Researcher: A loop tyrosine, flanked by a leucine and an aspartate, stands out at this site on translation initiation factor IF-1 from a Candidatus Dojkabacteria bacterium. The binder is a nanobody.

Target: MPDVKSANELKTESVTVEGEVIDILPGLEYMVRIDYNGIQHDVKCYVSGKMRTHYIQLTKGDQVRVEISLYDINQGRITYRLTKRAMSQPPRRPKK

Starting binder: EVQLVESGGGLVQAGGSLRLSCVASGITLEGHNLAWYRQPPGNERDWVATILGELTLYADSVKGRFTVSRDNAKNTLYLQMNSLEPEDTATYYCWDREADIWGQGTLVTVSS

Structure prediction before any mutation:
Amino acid sequence: MPDVKSANELKTESVTVEGEVIDILPGLEYMVRIDYNGIQHDVKCYVSGKMRTHYIQLTKGDQVRVEISLYDINQGRITYRLTKRAMSQPPRRPKK
Amino acid sequence: EVQLVESGGGLVQAGGSLRLSCVASGITLEGHNLAWYRQPPGNERDWVATILGELTLYADSVKGRFTVSRDNAKNTLYLQMNSLEPEDTATYYCWDREADIWGQGTLVTVSS
Repeated sequence: MPDVKSANELKTESVTVEGEVIDILPGLEYMVRIDYNGIQHDVKCYVSGKMRTHYIQLTKGDQVRVEISLYDINQGRITYRLTKRAMSQPPRRPKK
Repeated sequence: EVQLVESGGGLVQAGGSLRLSCVASGITLEGHNLAWYRQPPGNERDWVATILGELTLYADSVKGRFTVSRDNAKNTLYLQMNSLEPEDTATYYCWDREADIWGQGTLVTVSS
């Protein structure tokens, strides 16, 4: 019997591509458009925990690196902002 | 009954070409997220290629050598494999995400 990956194991595999944020969605999600071999594809993405802890904000037009799920290529995770600009500061505590 | 059946595997010399087929019955492949995977002897299954609509994605190890395609009229997924290398030796499987099914596999052996 061939050793075939289960659906759960497939959910952890991804392919890394680059794309552009085209929309900001509720719940800290983003629509990212990739262009692969001349074909545009829109991927709904959440941001990586690393980006959240570094307060990296995304806006429409930002170039990003995305890990697209091999289980569902309509879903992905943004891991890096390629557009160069300063990171957002953490929320400041109120002064006295 | 839903099935995927691969064919087209065989023995080929390095530098050669093969075309694999994956024929579906009981489901329609058009619009589905479809993929080829391969399992080298004694190793884990590796992703090879994915097609959804016109979008195709490839593992780095096969880019430029392999082409995935789909013929909707024949309800068949293809993998054209060119410039084959001994490292391409594996059992090749097709997968349909929406049905969450795999074919039985077809063996490709690339000799040096």

Modeller: Every structure and outcome here is predicted, and none is measured. Numbering is sequential along each chain, with no antibody scheme. Changes are always in the binder, and the residues it touches are the target's. Each variant is built on and compared with the reference, the best design so far.

Researcher: Take T50G/Y58A in CDR2. Thr50 rests on target Ile73, while Tyr58 grazes Tyr36 and Asn37. What happens?

Modeller: Computed binding goes down sharply, and no reliable complex emerges. Trimming both side chains may remove packing and loop support.

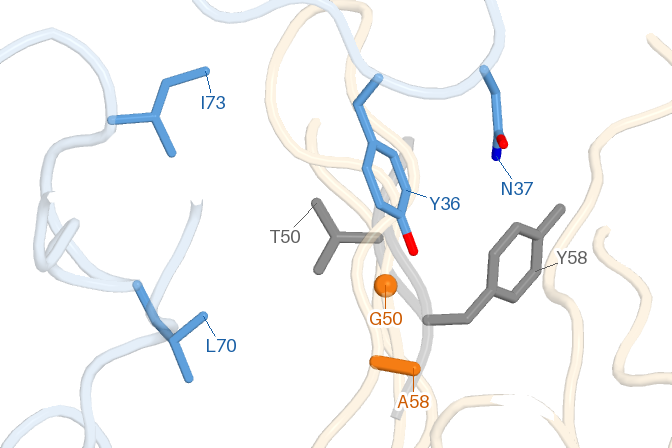
T50G/Y58A near target Tyr36 and Ile73, with old side chains gray, new ones orange and target residues blue. Here and below, any dashes link polar atoms that lie close in one sampled model; only those that persist from model to model count as bonds in the text.

Researcher: And E54L/L55K/R97S? Glu54 touches target Ile39, and Leu55 touches His41. Arg97, in CDR3, lies against Tyr71 and Asp72, hydrogen-bonding to the former's backbone and salt-bridging the latter.

Modeller: It is far inferior by the score, with no dependable placement. Losing arginine's contacts could matter, but the three changes cannot be separated.

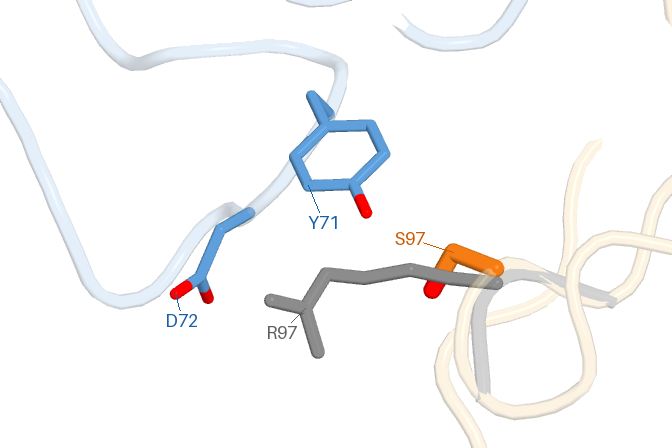
R97S overlaid on the reference pose, beside target Tyr71 and Asp72.

Researcher: What about E54D/W95E? Glu54 meets target Ile39, and Trp95 lies against Leu10 and Tyr71.

Modeller: Computed binding goes far down, leaving the docking uncertain. A charge probably substitutes poorly for tryptophan's broad nonpolar face, though shortening residue 54 may contribute.

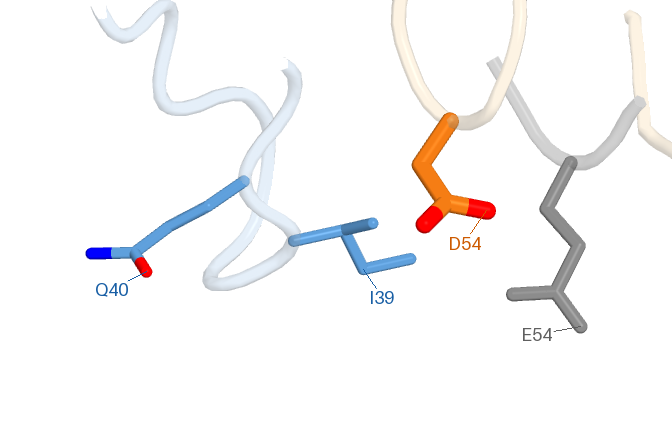
E54D beside target Ile39 and Gln40.

Researcher: In N33E/L52P, the old Asn33 of CDR1 skims the target loop from Leu70 to Ile73, and Leu52 leans on Ile73.

Modeller: That variant is far inferior by the score and has no trustworthy pose. Glutamate might repel target Asp72, and proline might distort CDR2.

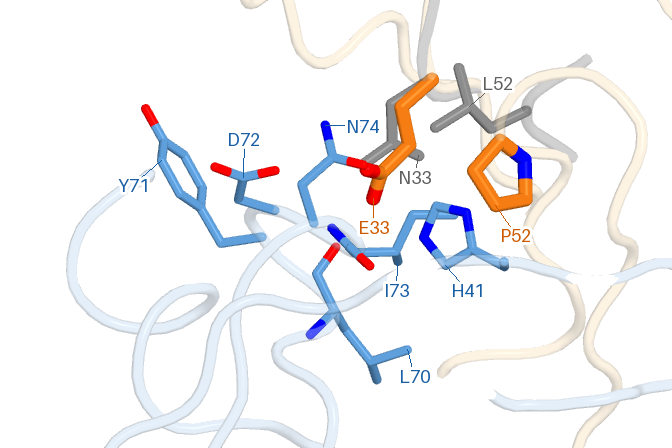
N33E/L52P overlaid on the reference pose, near target Asp72 and Ile73.

Researcher: How does E54Y/L55I fare, replacing the side chains against target Ile39 and His41?

Modeller: Computed binding goes down steeply. With no credible complex, there are no contacts to explain why.

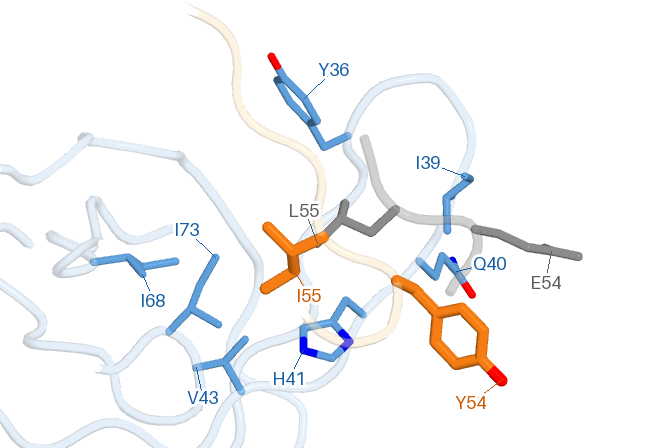
E54Y/L55I near target Tyr36, Ile39 and His41.

Researcher: And E54V/L57V/Y58F? Glu54 contacts target Ile39, Leu57 contacts Tyr36, and Tyr58 brushes Tyr36 and Asn37.

Modeller: By the score it is far inferior, so the start remains the reference. Its placement is unresolved; smaller side chains may cover this patch too thinly.

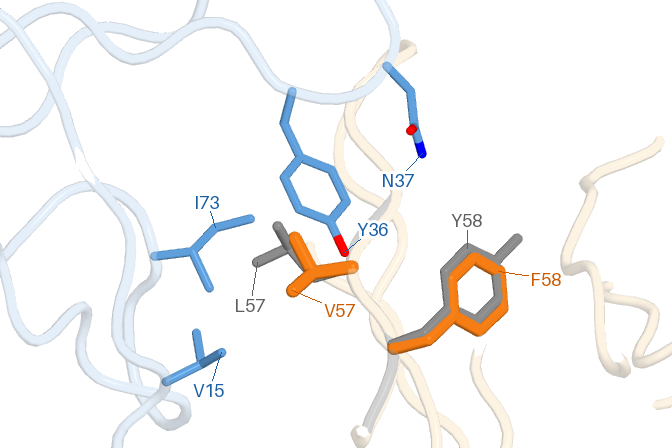
L57V/Y58F overlaid on the reference pose, near target Tyr36 and Asn37.

Researcher: Consider L55F/T56V. Leu55 sits against target His41, and Thr56 only grazes Tyr36 and Asn37.

Modeller: Computed binding goes up, and this becomes the reference. Phe55 reaches target Ile34, Tyr36, Ile39, His41 and Ile73, while Val56 just brushes Tyr36. The ring plausibly fills a largely hydrophobic pocket, although neither change is tested alone.

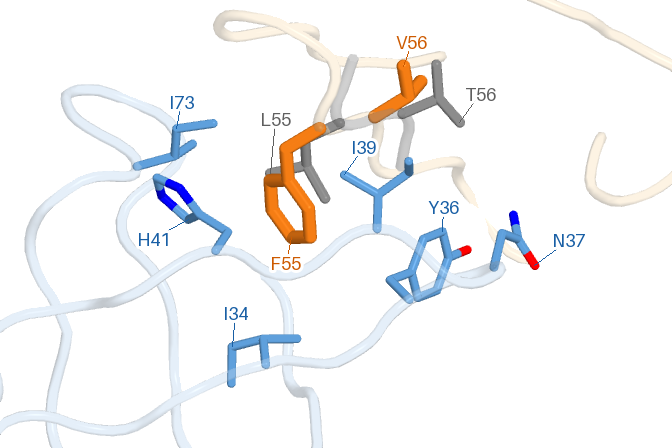
L55F/T56V among target Ile34, Tyr36, Ile39, His41 and Ile73.

Researcher: What of N33R/T50V/Y58W? Asn33 now skims target Tyr71, Asp72 and Ile73, Thr50 touches Ile73, and Tyr58 grazes Tyr36.

Modeller: It is superior by the score, and all three changes carry forward. Arg33 forms a salt bridge with target Asp72, Val50 touches Leu70 as well as Ile73, and Trp58 still only grazes Tyr36. The charge pairing or the extra nonpolar contact could be responsible.

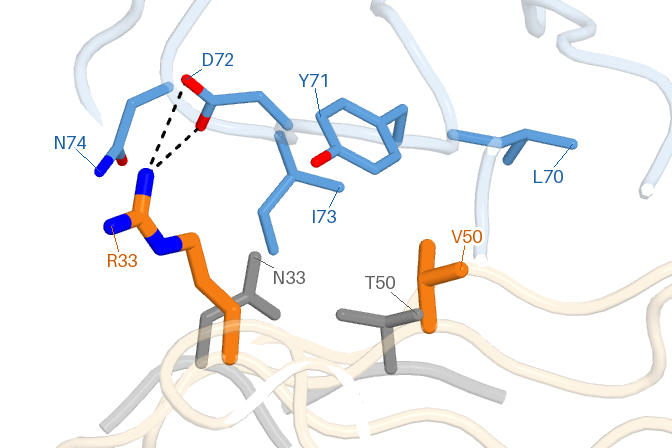
N33R/T50V beside target Leu70, Asp72 and Ile73.

Researcher: R33Q/V50T replaces that partner of target Asp72 and the valine against Leu70 and Ile73. What follows?

Modeller: Computed binding goes up again, giving a new reference. Gln33 gives up the salt bridge but hydrogen-bonds to the backbone of target Leu70 and Ile73, and rests on Ile73. Thr50 keeps only Ile73, and binder Trp58 settles against Tyr36. Backbone hydrogen bonds may suit position 33 better than a charge pair, which must compete with water, but the return to threonine could also help.

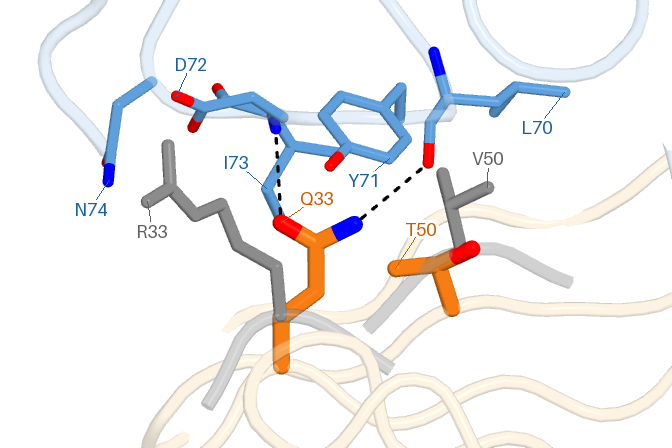
R33Q/V50T beside target Leu70, Asp72 and Ile73.

Researcher: And E30S/R97K? Glu30 has no lasting target contact, while Arg97 holds Tyr71 and Asp72 as before.

Modeller: Computed binding is essentially level, and the reference stays. Lys97 touches both residues without the hydrogen bond or salt bridge, and binder Arg45 no longer sits close to the like charge of target Lys5. Perhaps a long, positive side chain at 97 suffices without those specific bonds.

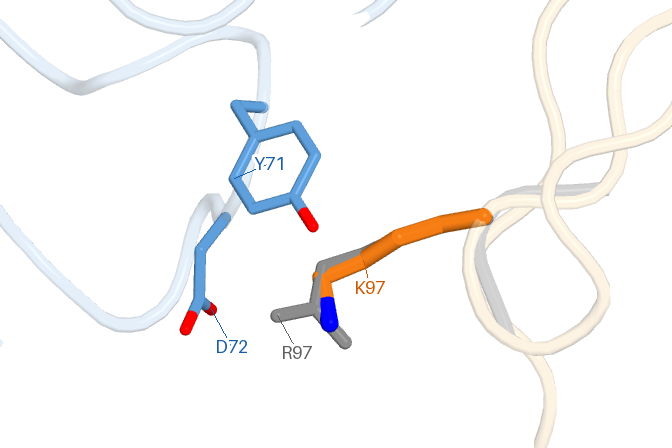
R97K beside target Tyr71 and Asp72.

Researcher: F55Y/R97L alters the ring in the target's Ile34 pocket and the arginine on Tyr71 and Asp72.

Modeller: The result is far inferior by the score. Tyr55 loses Ile34, and Leu97 keeps only packing against Tyr71. Binder Gln33 trades its Leu70 hydrogen bond for one to Asp72, while Thr50 picks up the Leu70 backbone. A hydroxyl in a greasy pocket, the missing positive charge, or both may be costly.

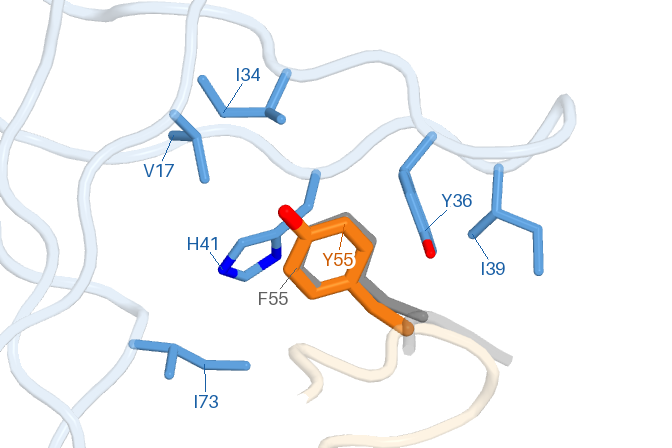
F55Y among target Ile34, Tyr36, Ile39 and His41.

Researcher: What about Q33L/R97D? Gln33 bonds to the target backbone at Leu70 and Ile73, and Arg97 engages Tyr71 and Asp72.

Modeller: Computed binding goes down heavily, with no convincing pose. Leucine's side chain cannot hydrogen-bond, and aspartate probably repels target Asp72.

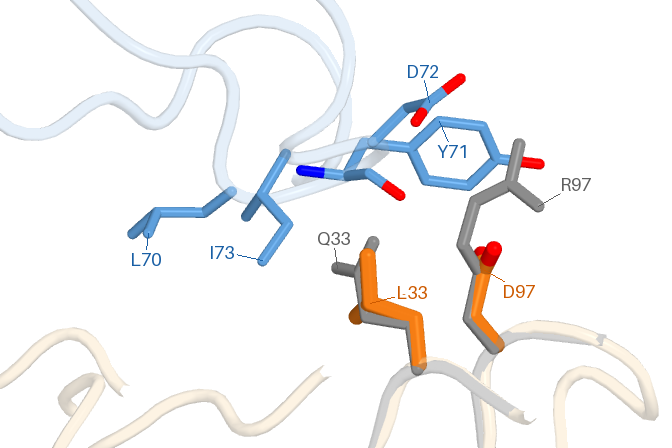
Q33L/R97D overlaid on the reference pose, along target Leu70 to Ile73.

Researcher: In F55W/V56L, the old Phe55 fills the pocket between target Ile34 and His41, and Val56 brushes Tyr36.

Modeller: This one is inferior by the score. Trp55 keeps His41 and Ile73 but exchanges Ile34, Tyr36 and Ile39 for Val43 and Ile68. Leu56 skims Tyr36 and Ile39, and binder Leu57 loses its contact with Ile68. The larger ring may fit awkwardly and disturb its neighbour.

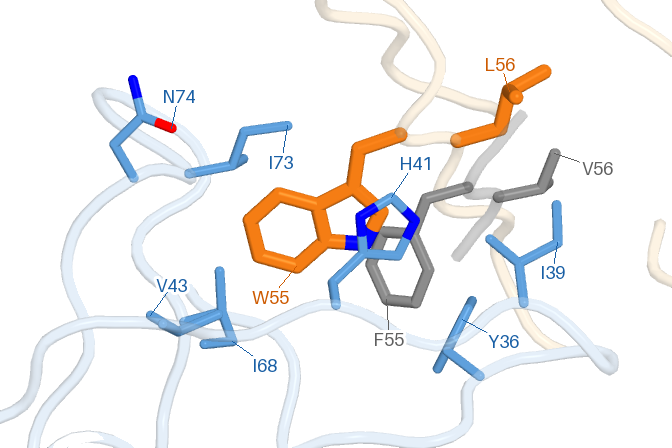
F55W/V56L near target His41, Val43, Ile68 and Ile73.

Researcher: And T50I/F55W, changing that same pocket residue along with the threonine on target Ile73?

Modeller: Computed binding goes down. Ile50 adds Leu70, and here Trp55 keeps all of phenylalanine's partners, so those contacts do not explain the drop. Binder Leu57 again loses target Ile68, which would fit crowding by tryptophan, and binder Asp46 nears the like charge of target Glu13.

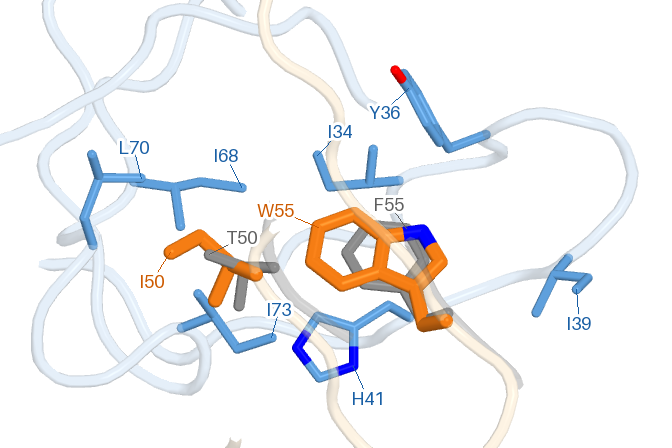
T50I/F55W near target Tyr36, His41, Leu70 and Ile73.

Researcher: How about L52F/F55S? Leu52 leans on target Ile73, which also lines the pocket around Phe55.

Modeller: By the score, it is inferior. Phe52 adds Asn74, but Ser55 retains only His41, now with a hydrogen bond. Those gains probably cannot repay an emptied hydrophobic pocket.

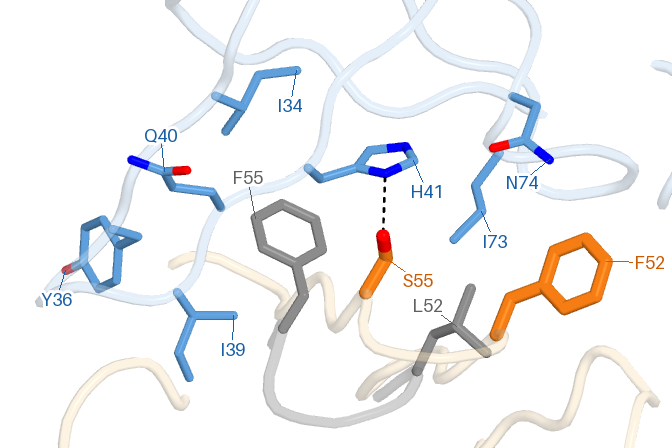
L52F/F55S near target His41, Ile73 and Asn74.

Researcher: F55K/R97H swaps the pocket's phenylalanine and the arginine against target Tyr71 and Asp72.

Modeller: Computed binding goes far down, and the binder has no reliable placement. Lysine would probably bury a charge, while histidine is shorter than arginine and mostly neutral.

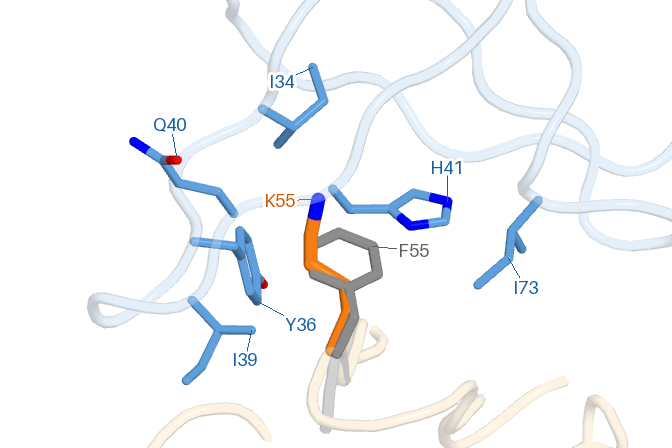
F55K overlaid on the reference pose, among target Ile34, Tyr36 and His41.

Researcher: And L57E/R97S? Leu57 lies against target Tyr36, Ile68 and Ile73, and Arg97 against Tyr71 and Asp72.

Modeller: It is far inferior by the score, without a dependable complex. A carboxylate on a nonpolar patch and a short, neutral residue at 97 are both plausible causes.

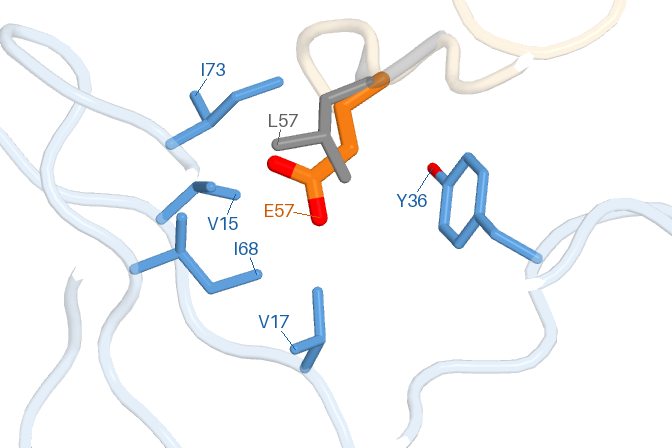
L57E overlaid on the reference pose, near target Tyr36, Ile68 and Ile73.

Researcher: Which design is best overall?

Modeller: The reference reached with R33Q/V50T, which differs from the start by N33Q/L55F/T56V/Y58W. It is far superior to the start by the score, and its interface is confidently predicted.

Its sequence: EVQLVESGGGLVQAGGSLRLSCVASGITLEGHQLAWYRQPPGNERDWVATILGEFVLWADSVKGRFTVSRDNAKNTLYLQMNSLEPEDTATYYCWDREADIWGQGTLVTVSS

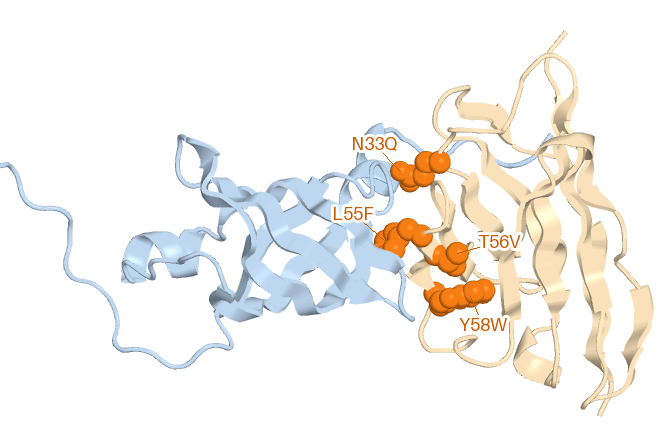
The final complex, with the target pale blue, the binder pale orange and the N33Q/L55F/T56V/Y58W side chains as orange spheres.

Researcher: So what does this target want from a binder?

Modeller: Since changes come in groups, single-position preferences are inferences. The predictions favor phenylalanine at binder position 55, in the pocket of target Ile34, Tyr36, Ile39, His41 and Ile73, with binder Thr50, Leu52, Leu57 and Trp58 packing nearby. Along the target loop from Leu70 to Ile73, they favor glutamine at 33 for backbone hydrogen bonds and a long, positive side chain at 97, arginine or lysine. Binder Trp95 covers target Leu10 and Tyr71, and framework Trp47 and Trp102, never varied, extend the nonpolar contact.

The predictions disfavor variants with a polar, charged or bulkier residue at 55, those with an acidic residue at 33, 57, 95 or 97, and those that give up the positive charge at 97.